# Fitting a nanobody to a PepSY domain-containing protein

A glutamine in a loop is the landmark of this site on a PepSY domain-containing protein from Rhodospirillales: several residues of the starting nanobody converge on it. All structures and outcomes here are computed predictions, and none has been tested experimentally.

Target sequence: MMTRSIRILAALASLSFAAPAFAADLCKPADGPAKPESEIRAMLEGQGYQIRKIATEDGCIEMKGTDKAGKRAEVYVHPVTGEIVKVK

Starting nanobody: QVQLVESGGGLVRTGGSLRLSCAASGSSLGIYPMKWYRQAPGLQREWIATIMTNGYTFYASSVEGRFTGSRENEETVYLYLNNLEPEDTAVYYCEVYIIEEEVSYWGQGTQVTVSS

Here is the predicted structure of the unmutated complex.
Amino acid sequence: MMTRSIRILAALASLSFAAPAFAADLCKPADGPAKPESEIRAMLEGQGYQIRKIATEDGCIEMKGTDKAGKRAEVYVHPVTGEIVKVK
Amino acid sequence: QVQLVESGGGLVRTGGSLRLSCAASGSSLGIYPMKWYRQAPGLQREWIATIMTNGYTFYASSVEGRFTGSRENEETVYLYLNNLEPEDTAVYYCEVYIIEEEVSYWGQGTQVTVSS
């Protein structure tokens, strides 16, 4: 009983806090189905992006790659609306 | 392992035209965008055009409307330079960026000189 139970029970109570959706989700839910990745890829390539990787981040589709001028870019696209919501 | 060779540069009068070529050898280069840059004496290298694998082309504002890029095949792209001005005098380079490796390959460059 000394017990590994110290599993930081106090920390366990924090479960409920682990979902601070308010702070994390850059792309908020919207009505309608998510666009296929192929559609997001074509839209980004039509703007000159060279795509290295597409993933999900903060409720968004995140593209990592380069822009038309060859500069590194991270592009966040809303999966339902297809809008670019952020570019880093 | 990738080699790029530019050609077609030369001396031309203001208002003249040239066609530059970039020939690539190595792995399958048709899956990567190919880009054109130029470097005038004393200046930093400037991006001027990108030719995407799907045929889309993009240009810097300084050359849009005068320069046209095209892809002939998986290994060769062109840059058509029209209405040349003395300010277009530069060494012109082509480049391919292998995004998975984060490595650029460059040609040796071809000189374009525009006389007044």

Numbering runs sequentially along each chain, with no antibody scheme. The glutamine is target Gln50, met by binder Pro33 in CDR1 and by Tyr97 and Ile99 in CDR3. CDR2 covers the end of a target helix, while framework residues reach the loop carrying target Lys68 and Ala69. Each candidate makes one substitution in the incumbent, the best binder design so far.

## 1. L29V

Carrying L29V, the nanobody is predicted to be a stronger binder than the starting design. Neither leucine nor the shorter valine makes a lasting target contact from this CDR1 position, so the contacts do not explain the gain. An effect on loop shape is possible. Val29 is carried forward.

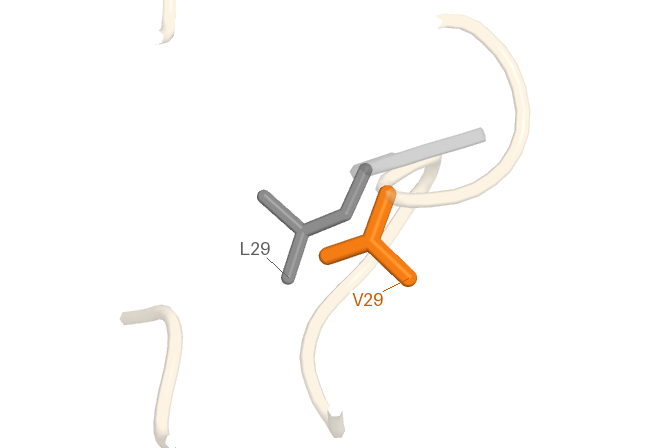
L29V is shown with the old side chain gray and the new one orange; target residues, blue in close-ups, are too distant to appear. Dashes in these pictures mark polar contacts in a single prediction; the discussion ignores those that don't recur across predictions.

## 2. P33L

Think of P33L as a large downgrade to predicted binding. Pro33 in CDR1 rests against target Gln50, and with leucine the nanobody cannot be placed reliably. Proline is compact and restricts the backbone, and either property may matter here. Pro33 stays.

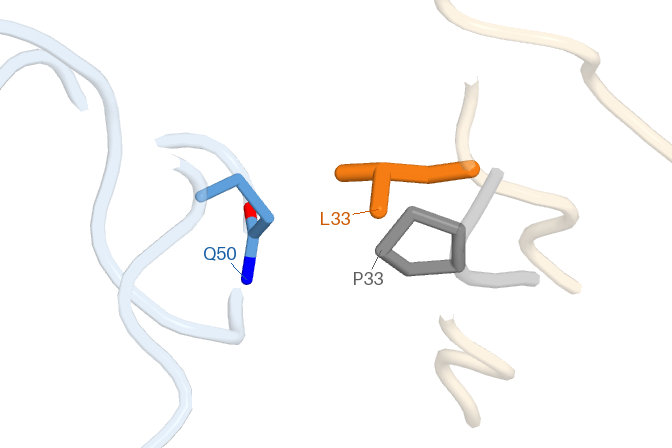
P33L is shown beside target Gln50.

## 3. F58L

Swapped into the incumbent, F58L is predicted to impair binding. Phe58 in CDR2 spans two target segments, touching Gln47 and Gly48 on one and Lys68 on the other. The candidate has no dependable bound structure, but leucine plausibly covers this gap less well than a flat ring. Phe58 is retained.

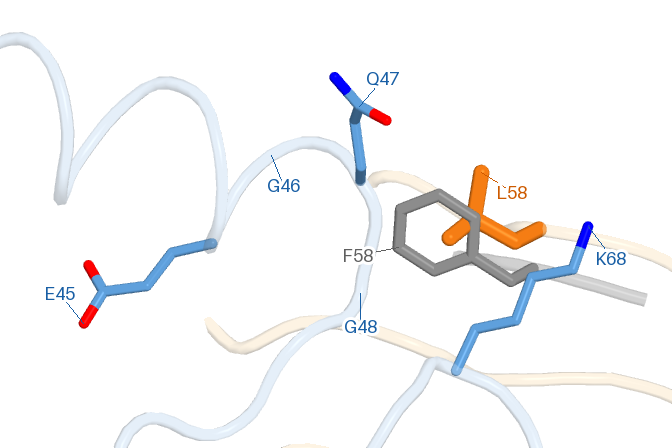
F58L is shown with target Glu45 through Gly48 and Lys68.

## 4. I99L

Note that I99L is expected to weaken the complex. In the incumbent, Ile99 of CDR3 lies against target Gln50, Ile51 and Arg52. Leucine has the same size but branches farther from the backbone, which suggests that shape matters, although the candidate's placement is too uncertain to show how. The incumbent stands.

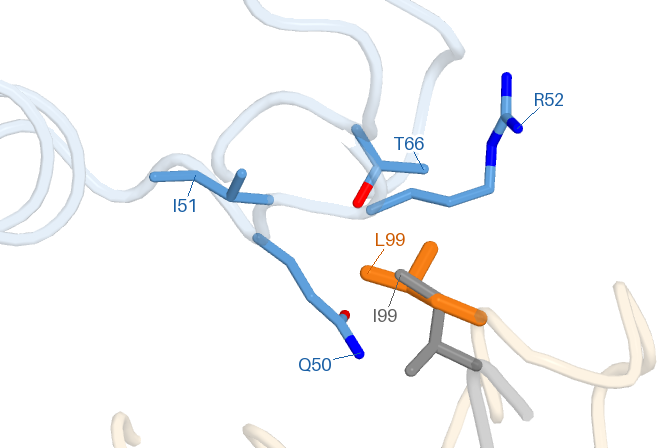
I99L is shown with target Gln50, Ile51, Arg52 and Thr66.

## 5. K35V

According to the prediction, K35V makes the binder much worse at holding the target. Lys35 in CDR1 reaches target Ala69 and Gly70. Lysine offers a long hydrocarbon stem as well as a charge, and valine may simply be too short, though no trustworthy complex emerges to confirm this. Lys35 stays.

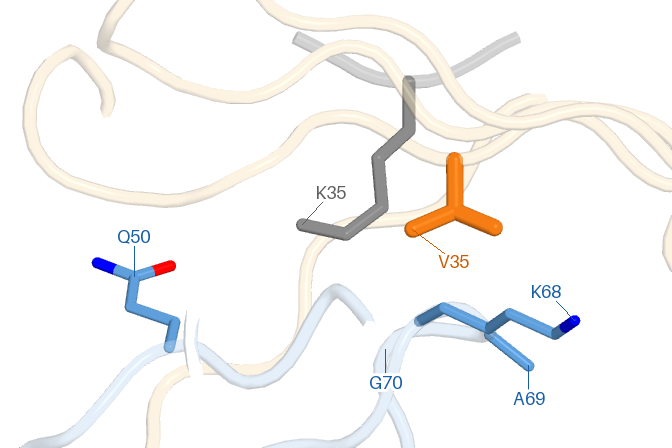
K35V is shown with target Gln50, Lys68, Ala69 and Gly70.

## 6. F58H

With F58H, the nanobody is predicted to be a weaker binder than the incumbent. Histidine keeps the contacts with target Gln47 and Lys68 but loses Gly48. Glycine leaves its backbone open to a flat neighbour, and the smaller, more polar ring seems to cover it less well. The substitution is dropped.

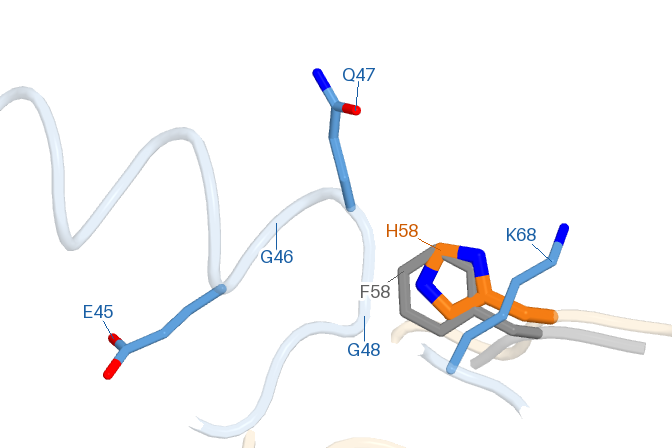
F58H is shown with target Glu45 through Gly48 and Lys68.

## 7. F58Y

Think of F58Y as a major downgrade to modelled binding. Tyrosine adds only a hydroxyl to the ring that meets target Gln47, Gly48 and Lys68, yet the binding arrangement becomes uncertain. There may be no room, or no hydrogen-bond partner, for that polar tip. Phe58 remains.

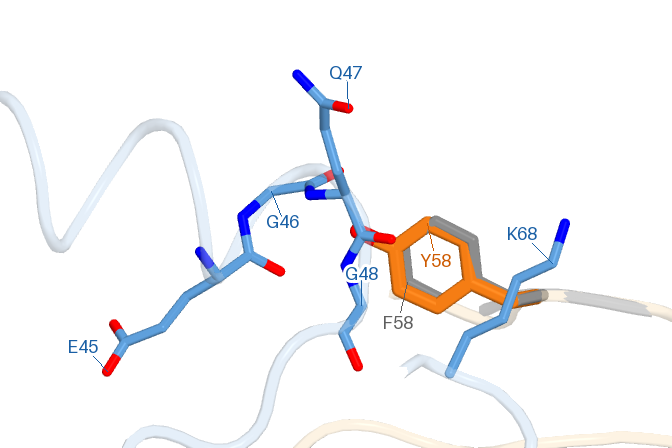
F58Y is laid onto the earlier design's pose, with target Glu45 through Gly48 and Lys68.

## 8. I99Q

Introduced into the incumbent, I99Q sharply impairs predicted binding. Ile99 supplies a compact nonpolar surface to target Gln50, Ile51 and Arg52, whereas the glutamine candidate cannot be positioned with confidence. A flexible, polar side chain presumably replaces that packing poorly, since even polar target residues have hydrocarbon stems to cover. Ile99 stays.

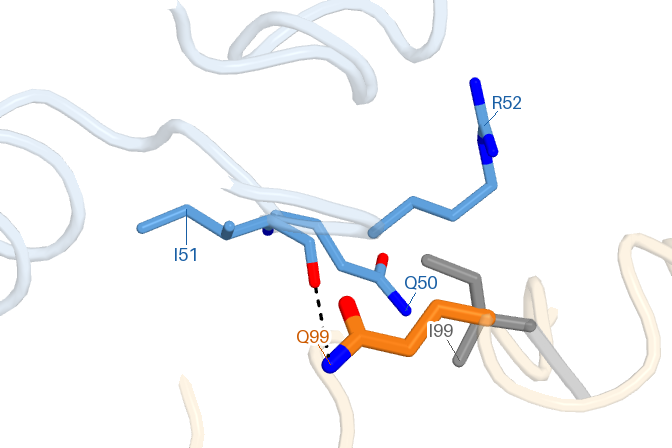
I99Q is shown with target Gln50, Ile51 and Arg52.

## 9. Y97L

Note that Y97L is expected to strengthen the complex. Both residues make a backbone hydrogen bond from CDR3 to target Gln50 and lean on Thr66, so the aromatic ring is needed for neither. Leucine may fit the space more easily, but these shared contacts do not explain the gain. Leu97 joins Val29 in the incumbent.

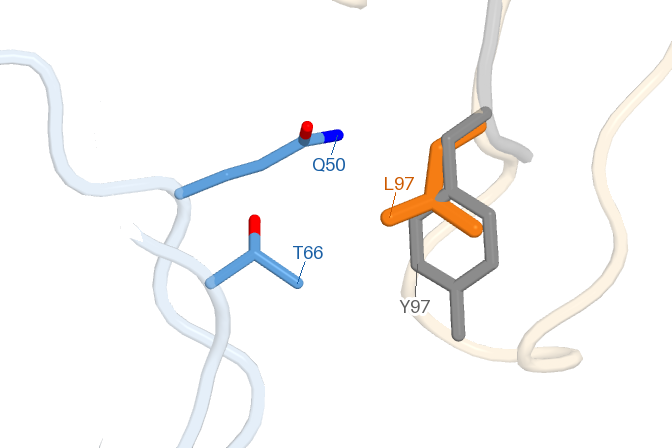
Y97L is shown with target Gln50 and Thr66.

## 10. K35N

The prediction is that K35N leaves the binder far less able to hold the target. Lys35 now hydrogen-bonds to target Gln50 as well as touching Ala69 and Gly70, while asparagine yields no reliable bound arrangement. Polar asparagine and nonpolar valine both fare badly, pointing to a need for lysine's length, its charged tip, or both. Lys35 is kept.

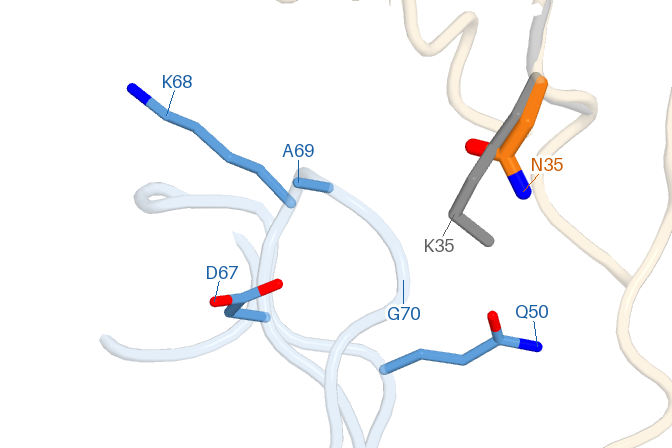
K35N is laid onto the earlier design's pose, with target Gln50 and Asp67 through Gly70.

## 11. Y56K

Carrying Y56K, the nanobody is expected to be a stronger binder than the incumbent. Tyr56 in CDR2 rests on target Gly46, and lysine instead hydrogen-bonds to that residue's backbone. Carbonyls near the end of a helix often welcome a positive donor, but this comparison cannot separate gaining the bond from losing the ring. Lys56 is carried forward.

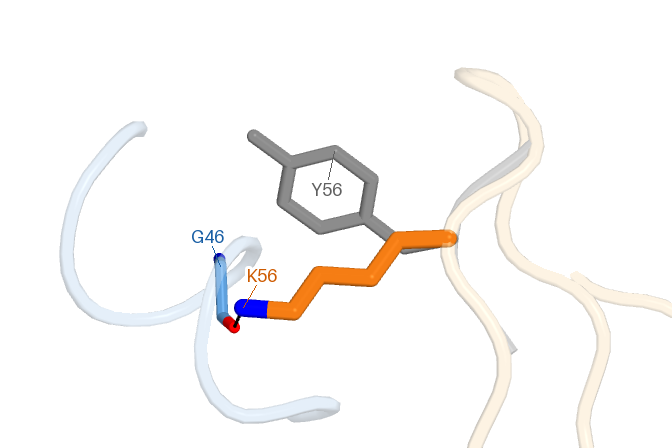
Y56K is shown beside target Gly46.

## 12. P33T

Regard P33T as a downgrade to predicted binding. Threonine still touches target Gln50, but binder Leu97, which in the incumbent also packs against that glutamine, loses this packing. Taken with P33L, this suggests that proline helps set the geometry around Gln50. Pro33 is retained.

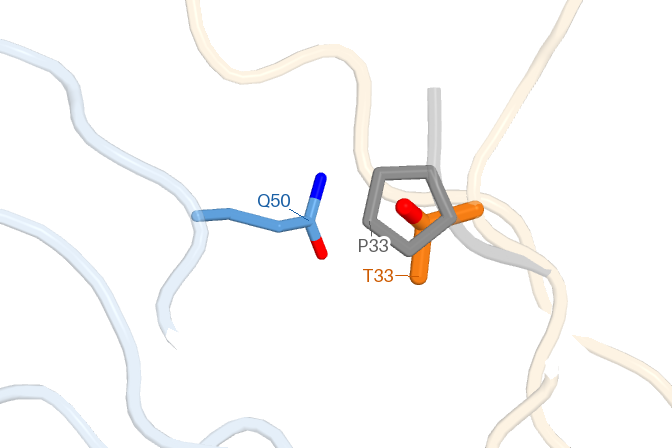
P33T is shown beside target Gln50.

## 13. K56L

Swapped into the incumbent, K56L does not appreciably alter predicted binding. Leucine trades the hydrogen bond to target Gly46 for simple packing against it. That bond therefore looks dispensable, and the earlier gain may owe something to removing the bulky tyrosine. Lys56 stays.

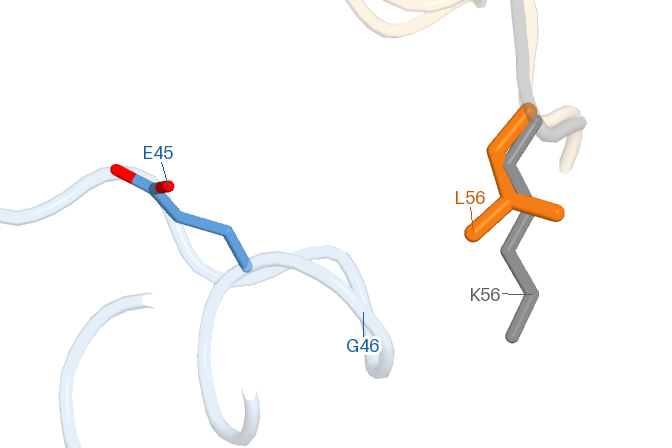
K56L is shown with target Glu45 and Gly46.

## 14. F58L

F58L, now made alongside Leu97 and Lys56, is expected to weaken the complex. Leucine, like histidine, holds target Gln47 and Lys68 but misses Gly48. The effects spread: binder Met52 gives up target Gly48 and gains Gly46, binder Lys35 loses target Gly70, and binder Lys56 loses its hydrogen bond. Phe58 appears to seat its neighbours too, and it is kept.

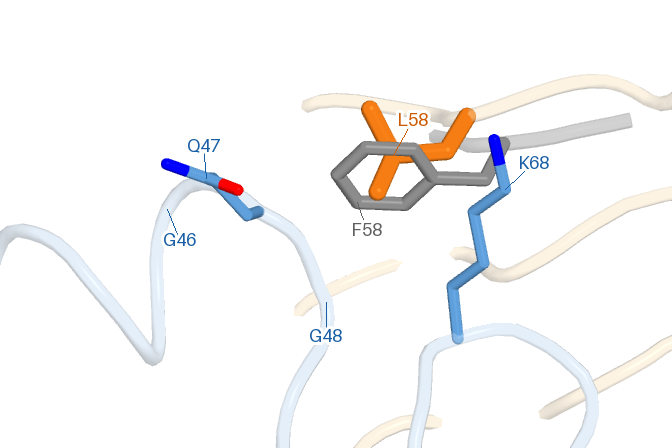
F58L is shown with target Gly46, Gln47, Gly48 and Lys68.

## 15. I99L

According to the prediction, I99L makes the present incumbent much worse at holding the target. Both isomers touch target Gln50 and Arg52, so the contacts leave the loss unexplained. Leucine and glutamine both lack isoleucine's branch next to the backbone, which may help shape CDR3. Ile99 remains.

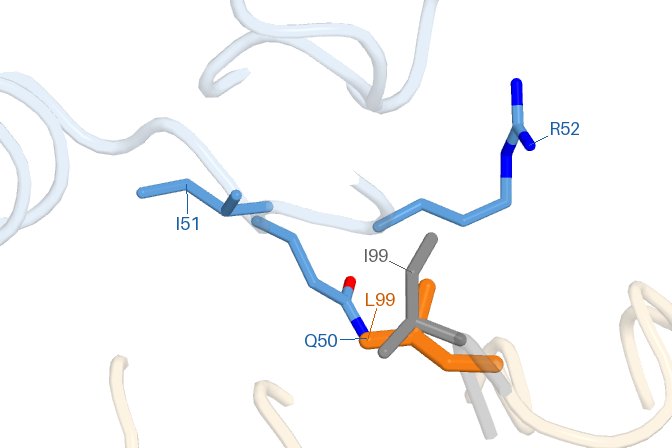
I99L is shown with target Gln50, Ile51 and Arg52.

## 16. M52W

With M52W, the nanobody is predicted to bind about as well as the incumbent. Met52 in CDR2 touches target Glu45 and Gly48. Tryptophan keeps both and adds Tyr49 and Gln50, but binder Lys56 loses its hydrogen bond to target Gly46. The changes may offset each other, or each may matter little. Met52 stays.

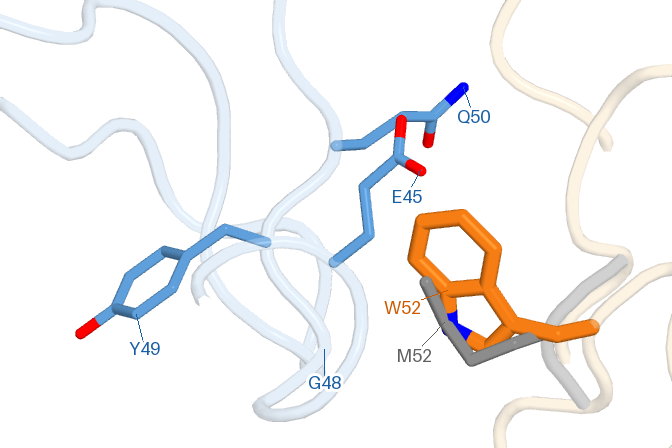
M52W is shown with target Glu45, Gly48, Tyr49 and Gln50.

## 17. L97K

Think of L97K as a neutral substitution for predicted binding. Lysine preserves the backbone hydrogen bond to target Gln50 and the contact with Thr66. It gives up leucine's packing against Gln50, while binder Ile99 picks up target Ile51. Lysine's stem can apparently stand in for leucine, but the incumbent keeps Leu97.

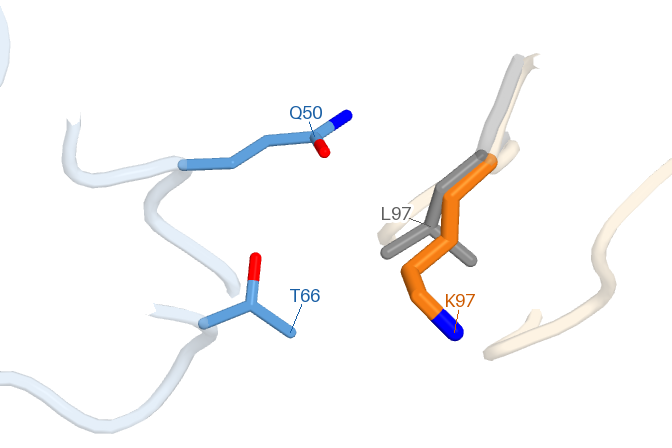
L97K is shown with target Gln50 and Thr66.

## 18. F58A

Placed in the incumbent, F58A severely impairs computed binding. A methyl group replaces the ring spanning target Gln47, Gly48 and Lys68, and the nanobody no longer has a well-defined position. The likely cause is the loss of that bridging surface. Phe58 is retained.

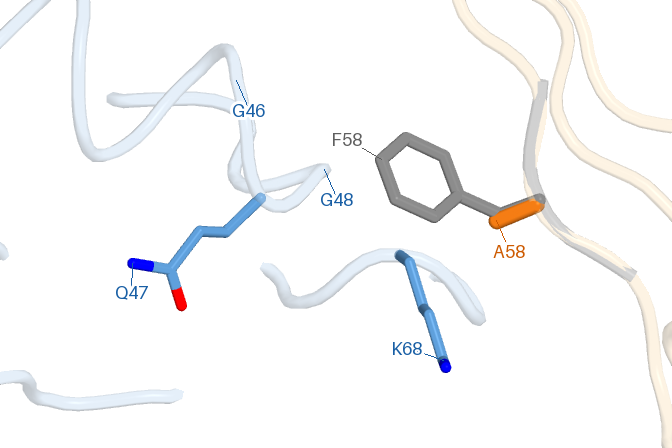
F58A is laid onto the earlier design's pose, with target Gly46, Gln47, Gly48 and Lys68.

## What this target wants from a binder

The best design overall is candidate 11, carrying L29V/Y56K/Y97L. It is predicted to bind far better than the starting nanobody, and its interface is modelled with moderate confidence.

Final sequence: QVQLVESGGGLVRTGGSLRLSCAASGSSVGIYPMKWYRQAPGLQREWIATIMTNGKTFYASSVEGRFTGSRENEETVYLYLNNLEPEDTAVYYCEVLIIEEEVSYWGQGTQVTVSS

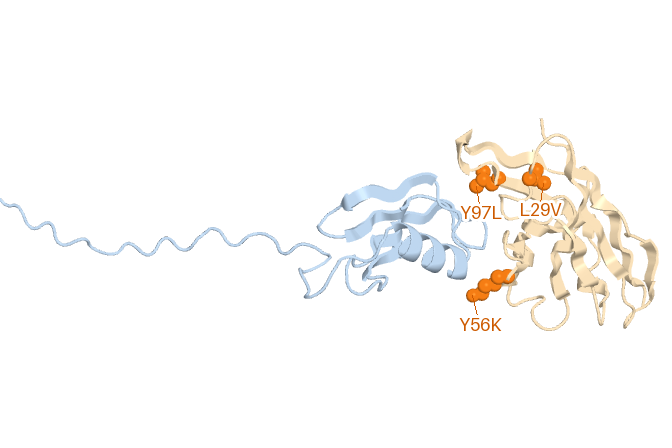
The whole final complex is shown with the target pale blue, the binder pale orange and the side chains that differ from the start as orange spheres.

The predictions favor keeping four binder residues: compact Pro33 against target Gln50; long Lys35 reaching target Gln50, Ala69 and Gly70; the plain aromatic ring of Phe58 across target Gln47, Gly48 and Lys68; and beta-branched Ile99 against target Gln50 and Arg52.

Much of the modelled hydrogen bonding uses the target's backbone, with binder Tyr37 bonding to Ala69, and binder Trp47 and Thr50 to Lys68. Binder Glu102 adds salt bridges to target Arg52 and Arg72. No candidate varies these positions, so their importance is untested.

Other binder positions allow more choice. At 56 and 97, the predictions favor either lysine or leucine over the original tyrosine. Position 52 accepts methionine or tryptophan, and valine is preferred to leucine at 29, away from the contact surface. The substitutions to avoid are those that replace Pro33, shorten Lys35, or reshape Phe58 or Ile99, even when they look as conservative as F58Y or I99L.